# Reading a nanobody interface on bacterial ribosomal protein bS20, one mutation at a time

The surface covered here lies on two helical stretches of the target, the small ribosomal subunit protein bS20 from bacteria. One runs from Arg36 to Leu44, with Gly42 and Asn43 forming a loop near its end; the other runs from Met82 to Gln92. Ile39, Leu40, Ala41, Leu44, Met82, Ala86 and Met90 make much of this surface greasy, while Lys85, Ser89 and Gln92 offer charge or hydrogen bonds.

The binder is a nanobody, numbered sequentially along the chain shown. Structures and binding alike are predicted by a computer model here; no assay has measured either.

Target sequence: MPNLKSSKKRARQAIKRTAYNRYWRKTMKTYIKKARKAILAGNLEEARKLVYDAQRMIDKVASKGVIHKREAARRKSRIMGMLAKAEKSMAQTQE

Starting nanobody, the first baseline: DVQLVESGGGLVQAGGSLRLSCAASGFTINDYAMYWGRQAPGKGREWVSGIYRGTNRAAYASSVKGRFTISRDNAKNTLYLQMNNLKPEDTALYYCVKYSSYYNSGTGLYEFFNYWGQGTQVTVSS

Modelled complex:
């Protein structure tokens, strides 16, 4: 039979860890959403600032162990890539 | 057909003012984000000011904030740029842009398609 006290402790710690992770994931997603909205609105000066802020928040959330470094790299790459595409569309004739 | 026709450019002394117009056809201006861009000789295109779709909310490049005002007149389907306190570094070809995006569900990525006017020349003498 599993140790009941050890199982109850693990359950309480899982609840705390889940709430901590949810908070930081939500915070990170808010920063990413703000950056995405600025890119979609065509406000690329503000978007550059917000993408910078999102990158730093993604790294902060990864440093807390809430997301793996591979996920952090993917999220940064996606938002940076989205900004780069939008900036390219402004610098070039439509393709 | 999407068409954007800019007007209102010209030669002006530093400190002066101009109002640019962009008459749009082929789409409803309020349904899209719109912006003004400019291109100075020998330089790349620069975003100047934008207005969000469906609202009067606007944003400005730091170099023009406080001096330029973007607006739109939905009844005339026309975008405007009021330019005050003009400086020689504002000299450029100014063009309006219909800012379009498309979500490609196959790649999970946004693609961007912009439509450009021919532009109107603004020249600011010192």

In this baseline, the third binding loop (CDR3) does most of the work. Its Tyr99 and Phe112 lie over the greasy patch, and Glu111 forms a salt bridge with the target's Lys85. Each variant below is compared with the baseline of the moment, which changes only when a variant improves on it.

## 1. A59L and N114S

Ala59, in CDR2, rests against the target's Asn43. Asn114, late in CDR3, uses its side chain to hydrogen-bond with Ser89, both to its backbone and to the residue's side chain. The mutations enlarge the first residue and shorten the second.

The variant is predicted to bind about as well as the baseline, which stays. Leu59 keeps Asn43 and adds Glu46, whereas Ser114 only grazes Ser89, Met90 and Gln94. A gain at one site may offset a loss at the other, but the pair cannot show this.

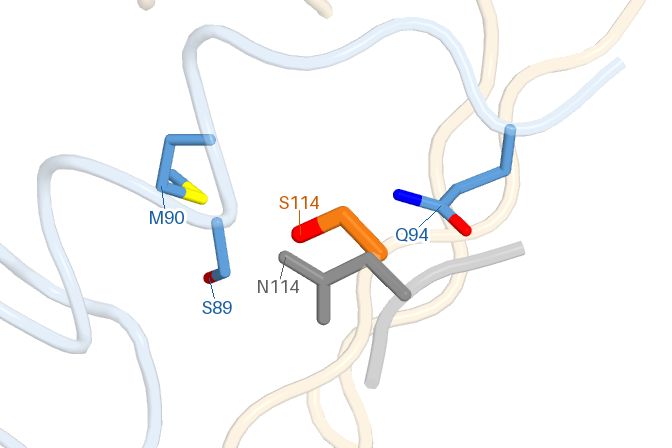
N114S in close-up, with the old side chain in gray, the new one in orange and target residues Ser89, Met90 and Gln94 in blue. Here and below, any dashes link polar atoms that lie close in one sampled model; the description keeps to bonds found in a majority of the models.

## 2. Y35N and S101K

Tyr35, in CDR1, sits against the target's Met90. Ser101, in CDR3, has only slight contact with Leu40. Here they become asparagine and lysine.

This variant is a poorer predicted binder, and the baseline is kept. The model does not settle on a reliable placement, so there are no new contacts to read. Asparagine is smaller and more polar than tyrosine, which probably suits Met90 less well, though the lysine may share the blame.

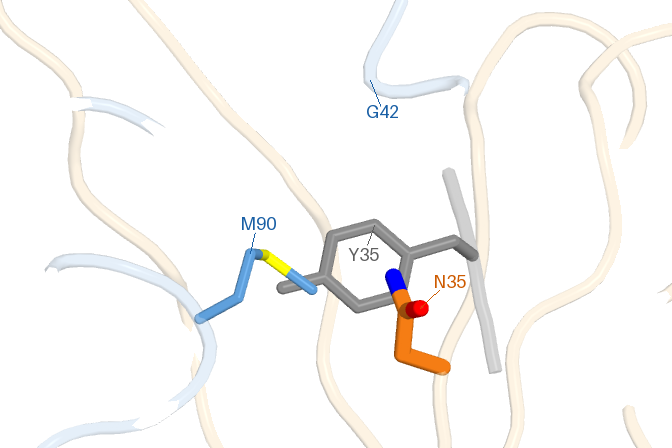
Y35N in close-up, with target residues Gly42 and Met90.

## 3. Y52F

Tyr52, in CDR2, lies against the target's Ala41. The mutation removes its hydroxyl and leaves the ring.

Predicted binding is essentially unchanged, so the baseline stands. Phe52 still meets Ala41, and the binder's Trp47 now also contacts Gly42. The lost hydroxyl had no hydrogen bond to the target, which likely explains why its absence matters little.

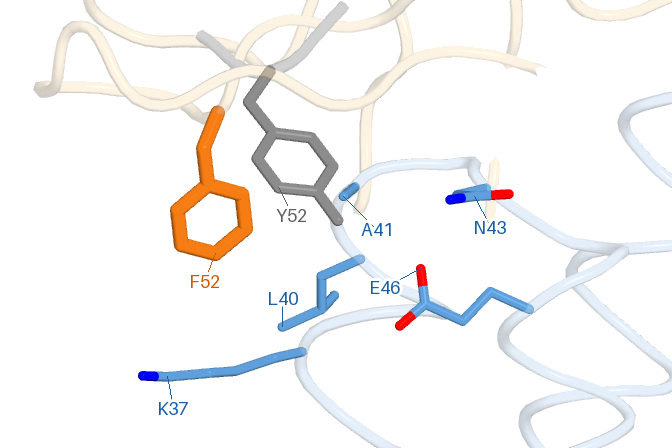
Y52F in close-up, with target residues Lys37, Leu40, Ala41, Asn43 and Glu46.

## 4. L109G and F113Y

Both residues are in CDR3. Leu109 lightly brushes the target's Arg78 and Lys85; Phe113 has no lasting contact with the target.

The model expects no real difference in binding, and the baseline remains. Gly109 touches nothing steadily, Tyr113 skims Ser89, and neighboring Gly108 loses the hydrogen bond its backbone made to Arg78. These contacts are probably too marginal to count for much.

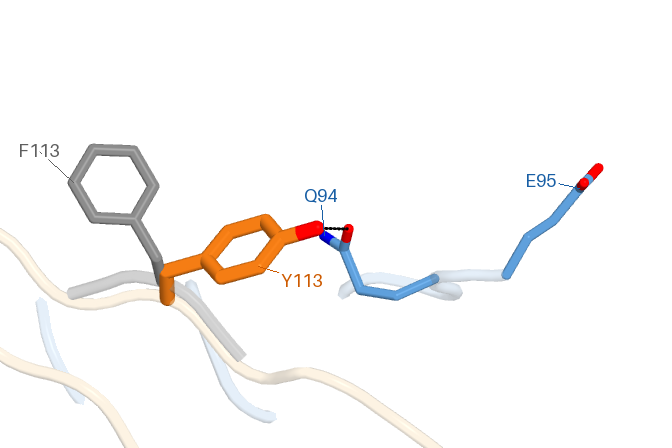
F113Y in close-up, with target residues Gln94 and Glu95.

## 5. Y52S, Y99M and Y110R

Three tyrosines change together. Tyr52 touches Ala41. Tyr99 reaches across Ile39, Leu40, Ala41, Gly42 and Met90, and its side chain hydrogen-bonds to the backbone of Ile39. Tyr110 covers Leu40 and Met82.

The variant is expected to be a weaker binder and is not carried forward. Its pose is too uncertain to interpret. All three aromatic rings are gone, and a charged arginine now stands where a ring met two greasy residues; either could contribute, and the mutations cannot be separated.

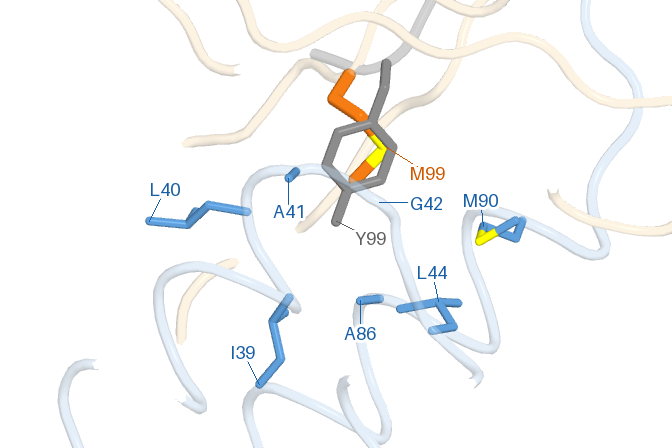
Y99M in close-up, with target residues Ile39, Leu40, Ala41, Gly42, Leu44, Ala86 and Met90.

## 6. F112V

Phe112, in CDR3, nestles among Ile39, Leu40, Met82, Lys85 and Ala86, bridging both helical stretches of the target. Valine is also greasy, but much smaller.

On its own, this mutation gives a poorer predicted binder, so the baseline holds. No dependable pose emerges. The likely reason is size: valine cannot cover as much of the patch as phenylalanine's ring.

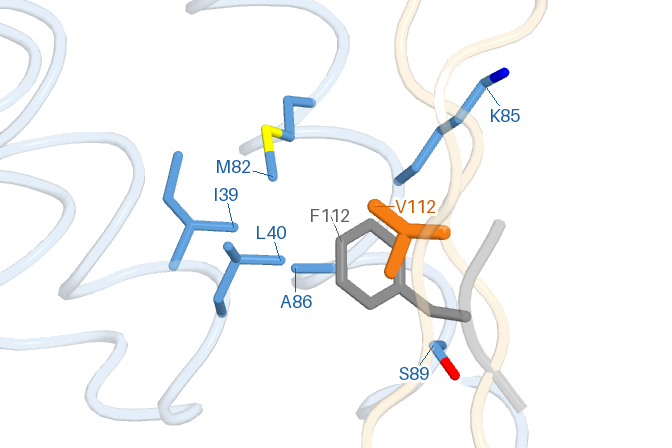
F112V in close-up, with target residues Ile39, Leu40, Met82, Lys85, Ala86 and Ser89.

## 7. F112Y and N114T

Phe112 has the same broad contacts as before, and Asn114 its hydrogen bonds to Ser89. Tyrosine keeps the ring at 112 but adds a hydroxyl; threonine is shorter than asparagine.

Again the variant is expected to be a weaker binder, leaving the baseline in place. The new side chains have no trustworthy position. A hydroxyl among greasy neighbors may be unwelcome at 112, but this pair does not say which mutation does the harm.

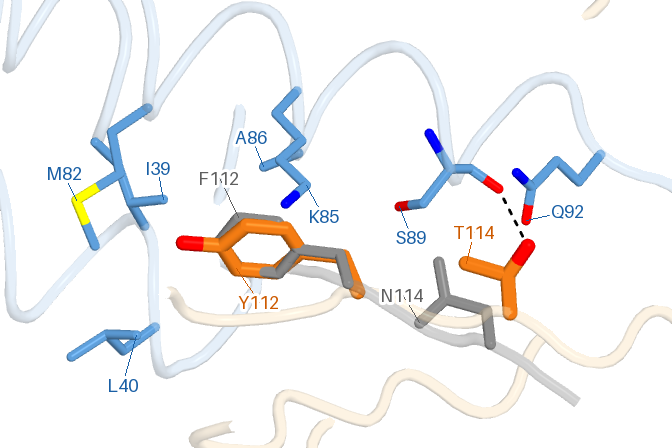
F112Y and N114T in close-up, with target residues Ile39, Leu40, Met82, Lys85, Ala86, Ser89 and Gln92.

## 8. Y99W and F112Q

Two central CDR3 residues change: Tyr99, with its hydrogen bond to the backbone of Ile39 and its wide greasy contact, and Phe112, set between the two helical stretches. Tryptophan is a larger aromatic; glutamine is polar and has no ring.

The model rates this variant a poorer predicted binder, and the baseline does not move. The interface cannot be placed with confidence. Polar glutamine is a plausible mismatch for the patch under Phe112, yet the tryptophan's effect remains unknown.

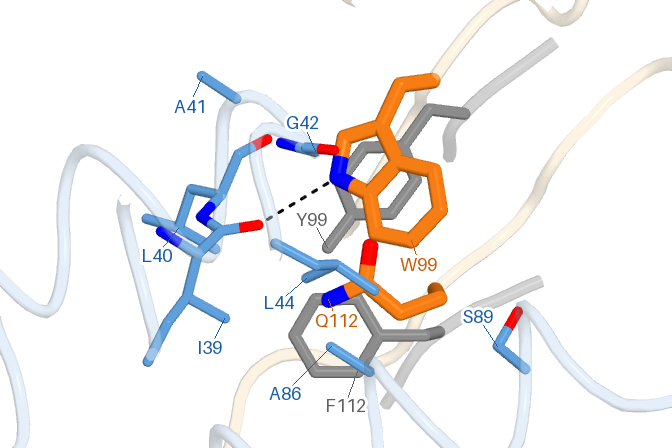
Y99W and F112Q in close-up, with target residues Ile39, Leu40, Ala41, Gly42, Leu44, Ala86 and Ser89.

## 9. Y35E and F113M

Tyr35 sits against the target's Met90, and Phe113 makes no steady contact. The mutations place a negative charge at 35 and a flexible, greasy side chain at 113.

This is a poorer predicted binder; the baseline stays. The model gives no firm pose. A charged glutamate probably suits Met90 less than tyrosine's ring does, although F113M came along with it.

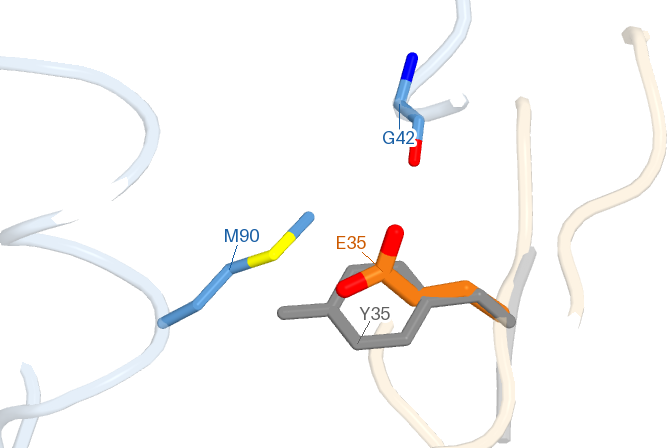
Y35E in close-up, laid onto the baseline's pose, with target residues Gly42 and Met90.

## 10. Y52F, R53W and S101P

Tyr52 touches Ala41, its CDR2 neighbor Arg53 has no steady target contact, and Ser101 only skims Leu40. All three become less polar.

The variant is a better predicted binder and becomes the new baseline. Phe52 now meets Gly42 and Asn43. Trp53 lies against Ala41 and shares a backbone-to-backbone hydrogen bond with it, while Pro101 settles on Leu40. Tyr110's backbone gains a hydrogen bond to Lys85. In exchange, Ala33 loses its contact with Ala41, Trp47 with Met90, and Tyr99 with Leu40. More greasy surface against Ala41 and Leu40 is a likely reason. Y52F alone made no difference earlier, so R53W, S101P or the combination probably matters more.

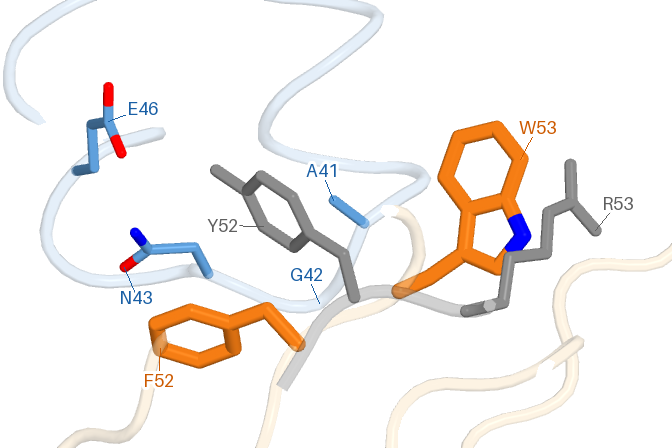
Y52F and R53W in close-up, with target residues Ala41, Gly42, Asn43 and Glu46.

## 11. F113Y

Phe113 still lacks a steady target contact in the new baseline. This mutation adds only a hydroxyl.

Predicted binding stays level, and so does the baseline. Tyr113 has no steady contact either, which fits a side chain that plays little part in the interface.

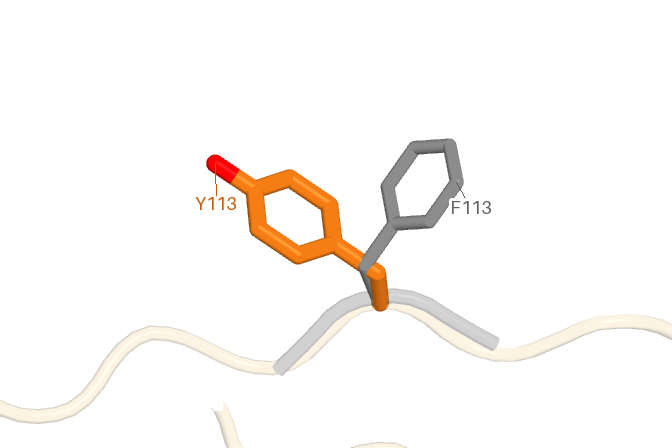
F113Y in close-up, with no target residue near enough to be drawn.

## 12. R57S and G106S

Arg57, in CDR2, and Gly106, in CDR3, both lack steady contacts with the target. Each becomes serine.

The variant is expected to be a stronger binder, and both mutations enter the baseline. Neither serine touches the target steadily, so the contacts do not explain the gain. Removing a positive charge opposite a lysine- and arginine-rich protein might help, but that is only a possibility.

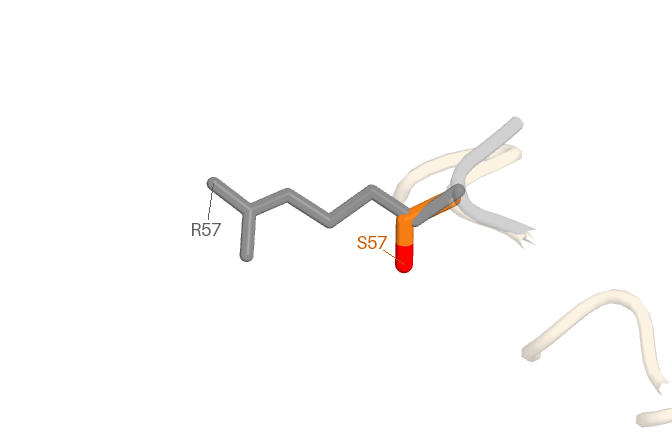
R57S in close-up, with no target residue near enough to be drawn.

## 13. P101V

Pro101 rests on the target's Leu40. Valine is also greasy and similar in size.

Even so, the variant is a far poorer predicted binder, and Pro101 stays in the baseline. Val101 only grazes Leu40, and Trp53 loses its backbone hydrogen bond with Ala41, though Tyr99 picks up Ala41. The lost contacts fit the direction of the change but do not clearly account for its size.

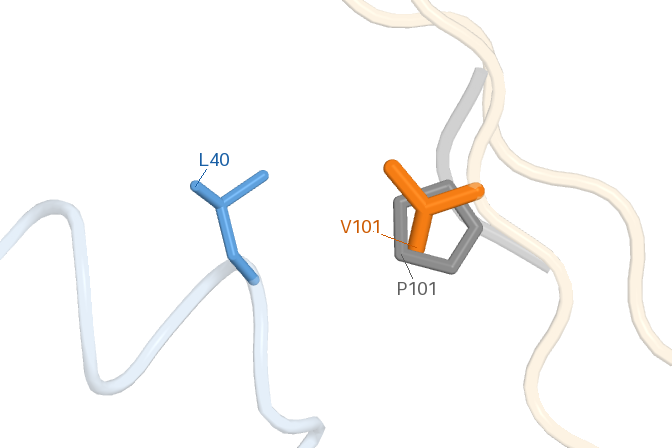
P101V in close-up, with target residue Leu40.

## 14. A33L, Y99R and N114D

Ala33, in CDR1, lightly touches Ala41 and Gly42. Tyr99 hydrogen-bonds to the backbone of Ile39 and lies against Gly42 and Met90, while Asn114 hydrogen-bonds with Ser89. The mutations bring bulk, a positive charge and a negative charge.

The model expects a much weaker binder, so the baseline is unchanged. It finds no reliable pose. Replacing the Tyr99 ring with charged arginine beside Met90 is one likely problem, but the three mutations cannot be told apart.

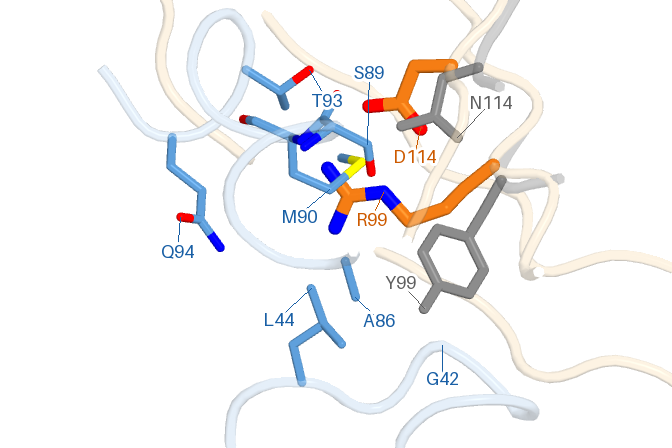
Y99R and N114D in close-up, laid onto the baseline's pose, with target residues Gly42, Leu44, Ala86, Ser89, Met90, Thr93 and Gln94.

## 15. N114T

Asn114 hydrogen-bonds to both the backbone and the side chain of Ser89. Threonine, tried earlier alongside F112Y, now arrives alone.

This variant is a better predicted binder and becomes the baseline. Thr114 keeps the hydrogen bond to Ser89's backbone, gives up the one to its side chain, and fits against Ser89 and Met90. Phe112 also regains contact with Leu40. Threonine's methyl group probably suits Met90 better than asparagine's polar end.

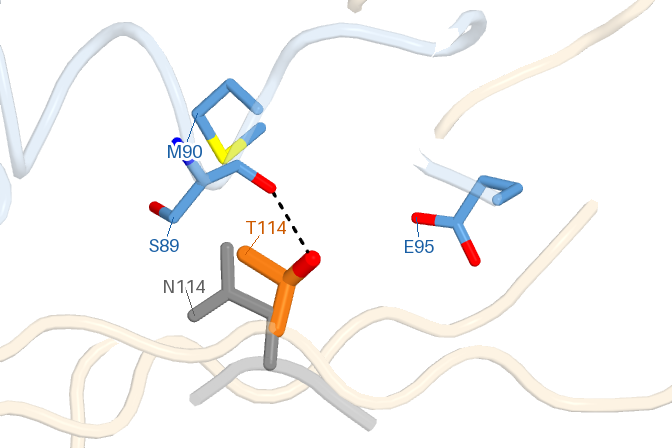
N114T in close-up, with target residues Ser89, Met90 and Glu95.

## 16. F52Y and P101K

Phe52 covers Gly42 and Asn43, and Pro101 rests on Leu40. The first mutation restores the original tyrosine; the second introduces a long, charged side chain.

The result is a far poorer predicted binder, so the baseline stands. Tyr52 and Lys101 keep their partners' contacts, but Tyr99 loses Ala86 and Tyr110 loses Met82. Lysine's charge beside greasy Leu40 is a plausible cause, though F52Y cannot be ruled out.

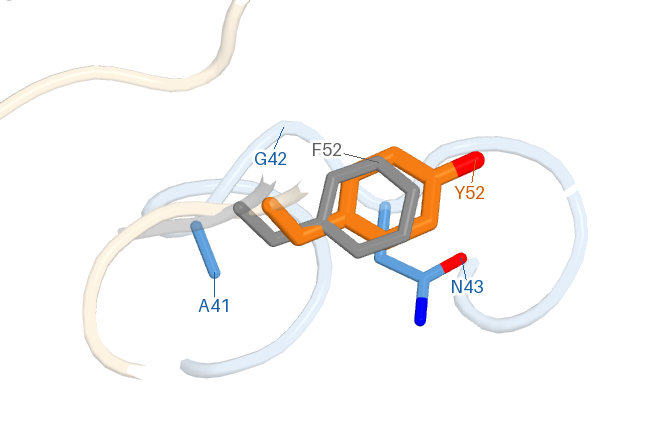
F52Y in close-up, with target residues Ala41, Gly42 and Asn43.

## The final design

The last baseline is the overall best, and a far better predicted binder than the starting nanobody. It carries Y52F, R53W, R57S, S101P, G106S and N114T, and the model is confident in its interface.

Final nanobody: DVQLVESGGGLVQAGGSLRLSCAASGFTINDYAMYWGRQAPGKGREWVSGIFWGTNSAAYASSVKGRFTISRDNAKNTLYLQMNNLKPEDTALYYCVKYSPYYNSSTGLYEFFTYWGQGTQVTVSS

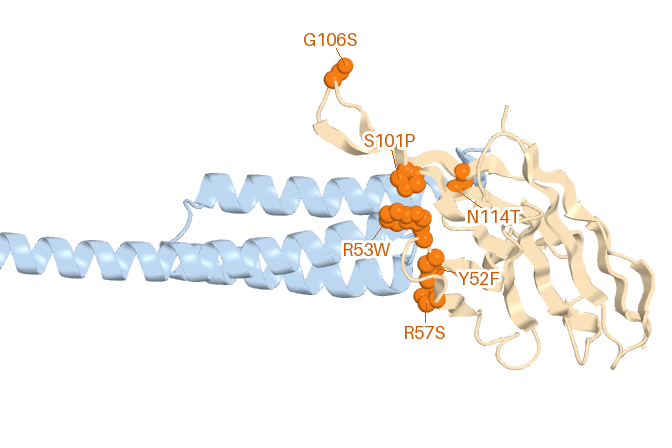
The whole final complex, with the target in pale blue, the binder in pale orange and the side chains that differ from the start as orange spheres.

## What this target wants from a binder

The predictions favor a broad, greasy, largely aromatic surface with a few well-placed polar contacts. Phe112 is the clearest anchor: valine alone weakens predicted binding, and the variants carrying tyrosine or glutamine there also do worse. Tyrosine is the best choice seen at 35, near Met90, and at 99 and 110, but every replacement there came with other mutations.

At 101, proline against Leu40 is favored over valine, and lysine looks risky. Position 52 accepts phenylalanine or tyrosine in the starting design. Trp53 adds contact with Ala41, though its own share of the gain is unproven. At 114, threonine suits Ser89 and Met90 by pairing a hydrogen bond with a small greasy group. Glu111 offers a sensible charge match for Lys85, but it was never varied.

What to avoid, on these predictions, is shrinking the ring at 112 or putting charged side chains against the greasy patch. Position 113 tolerates tyrosine, and the gain from R57S and G106S is a reminder that contacts do not explain everything.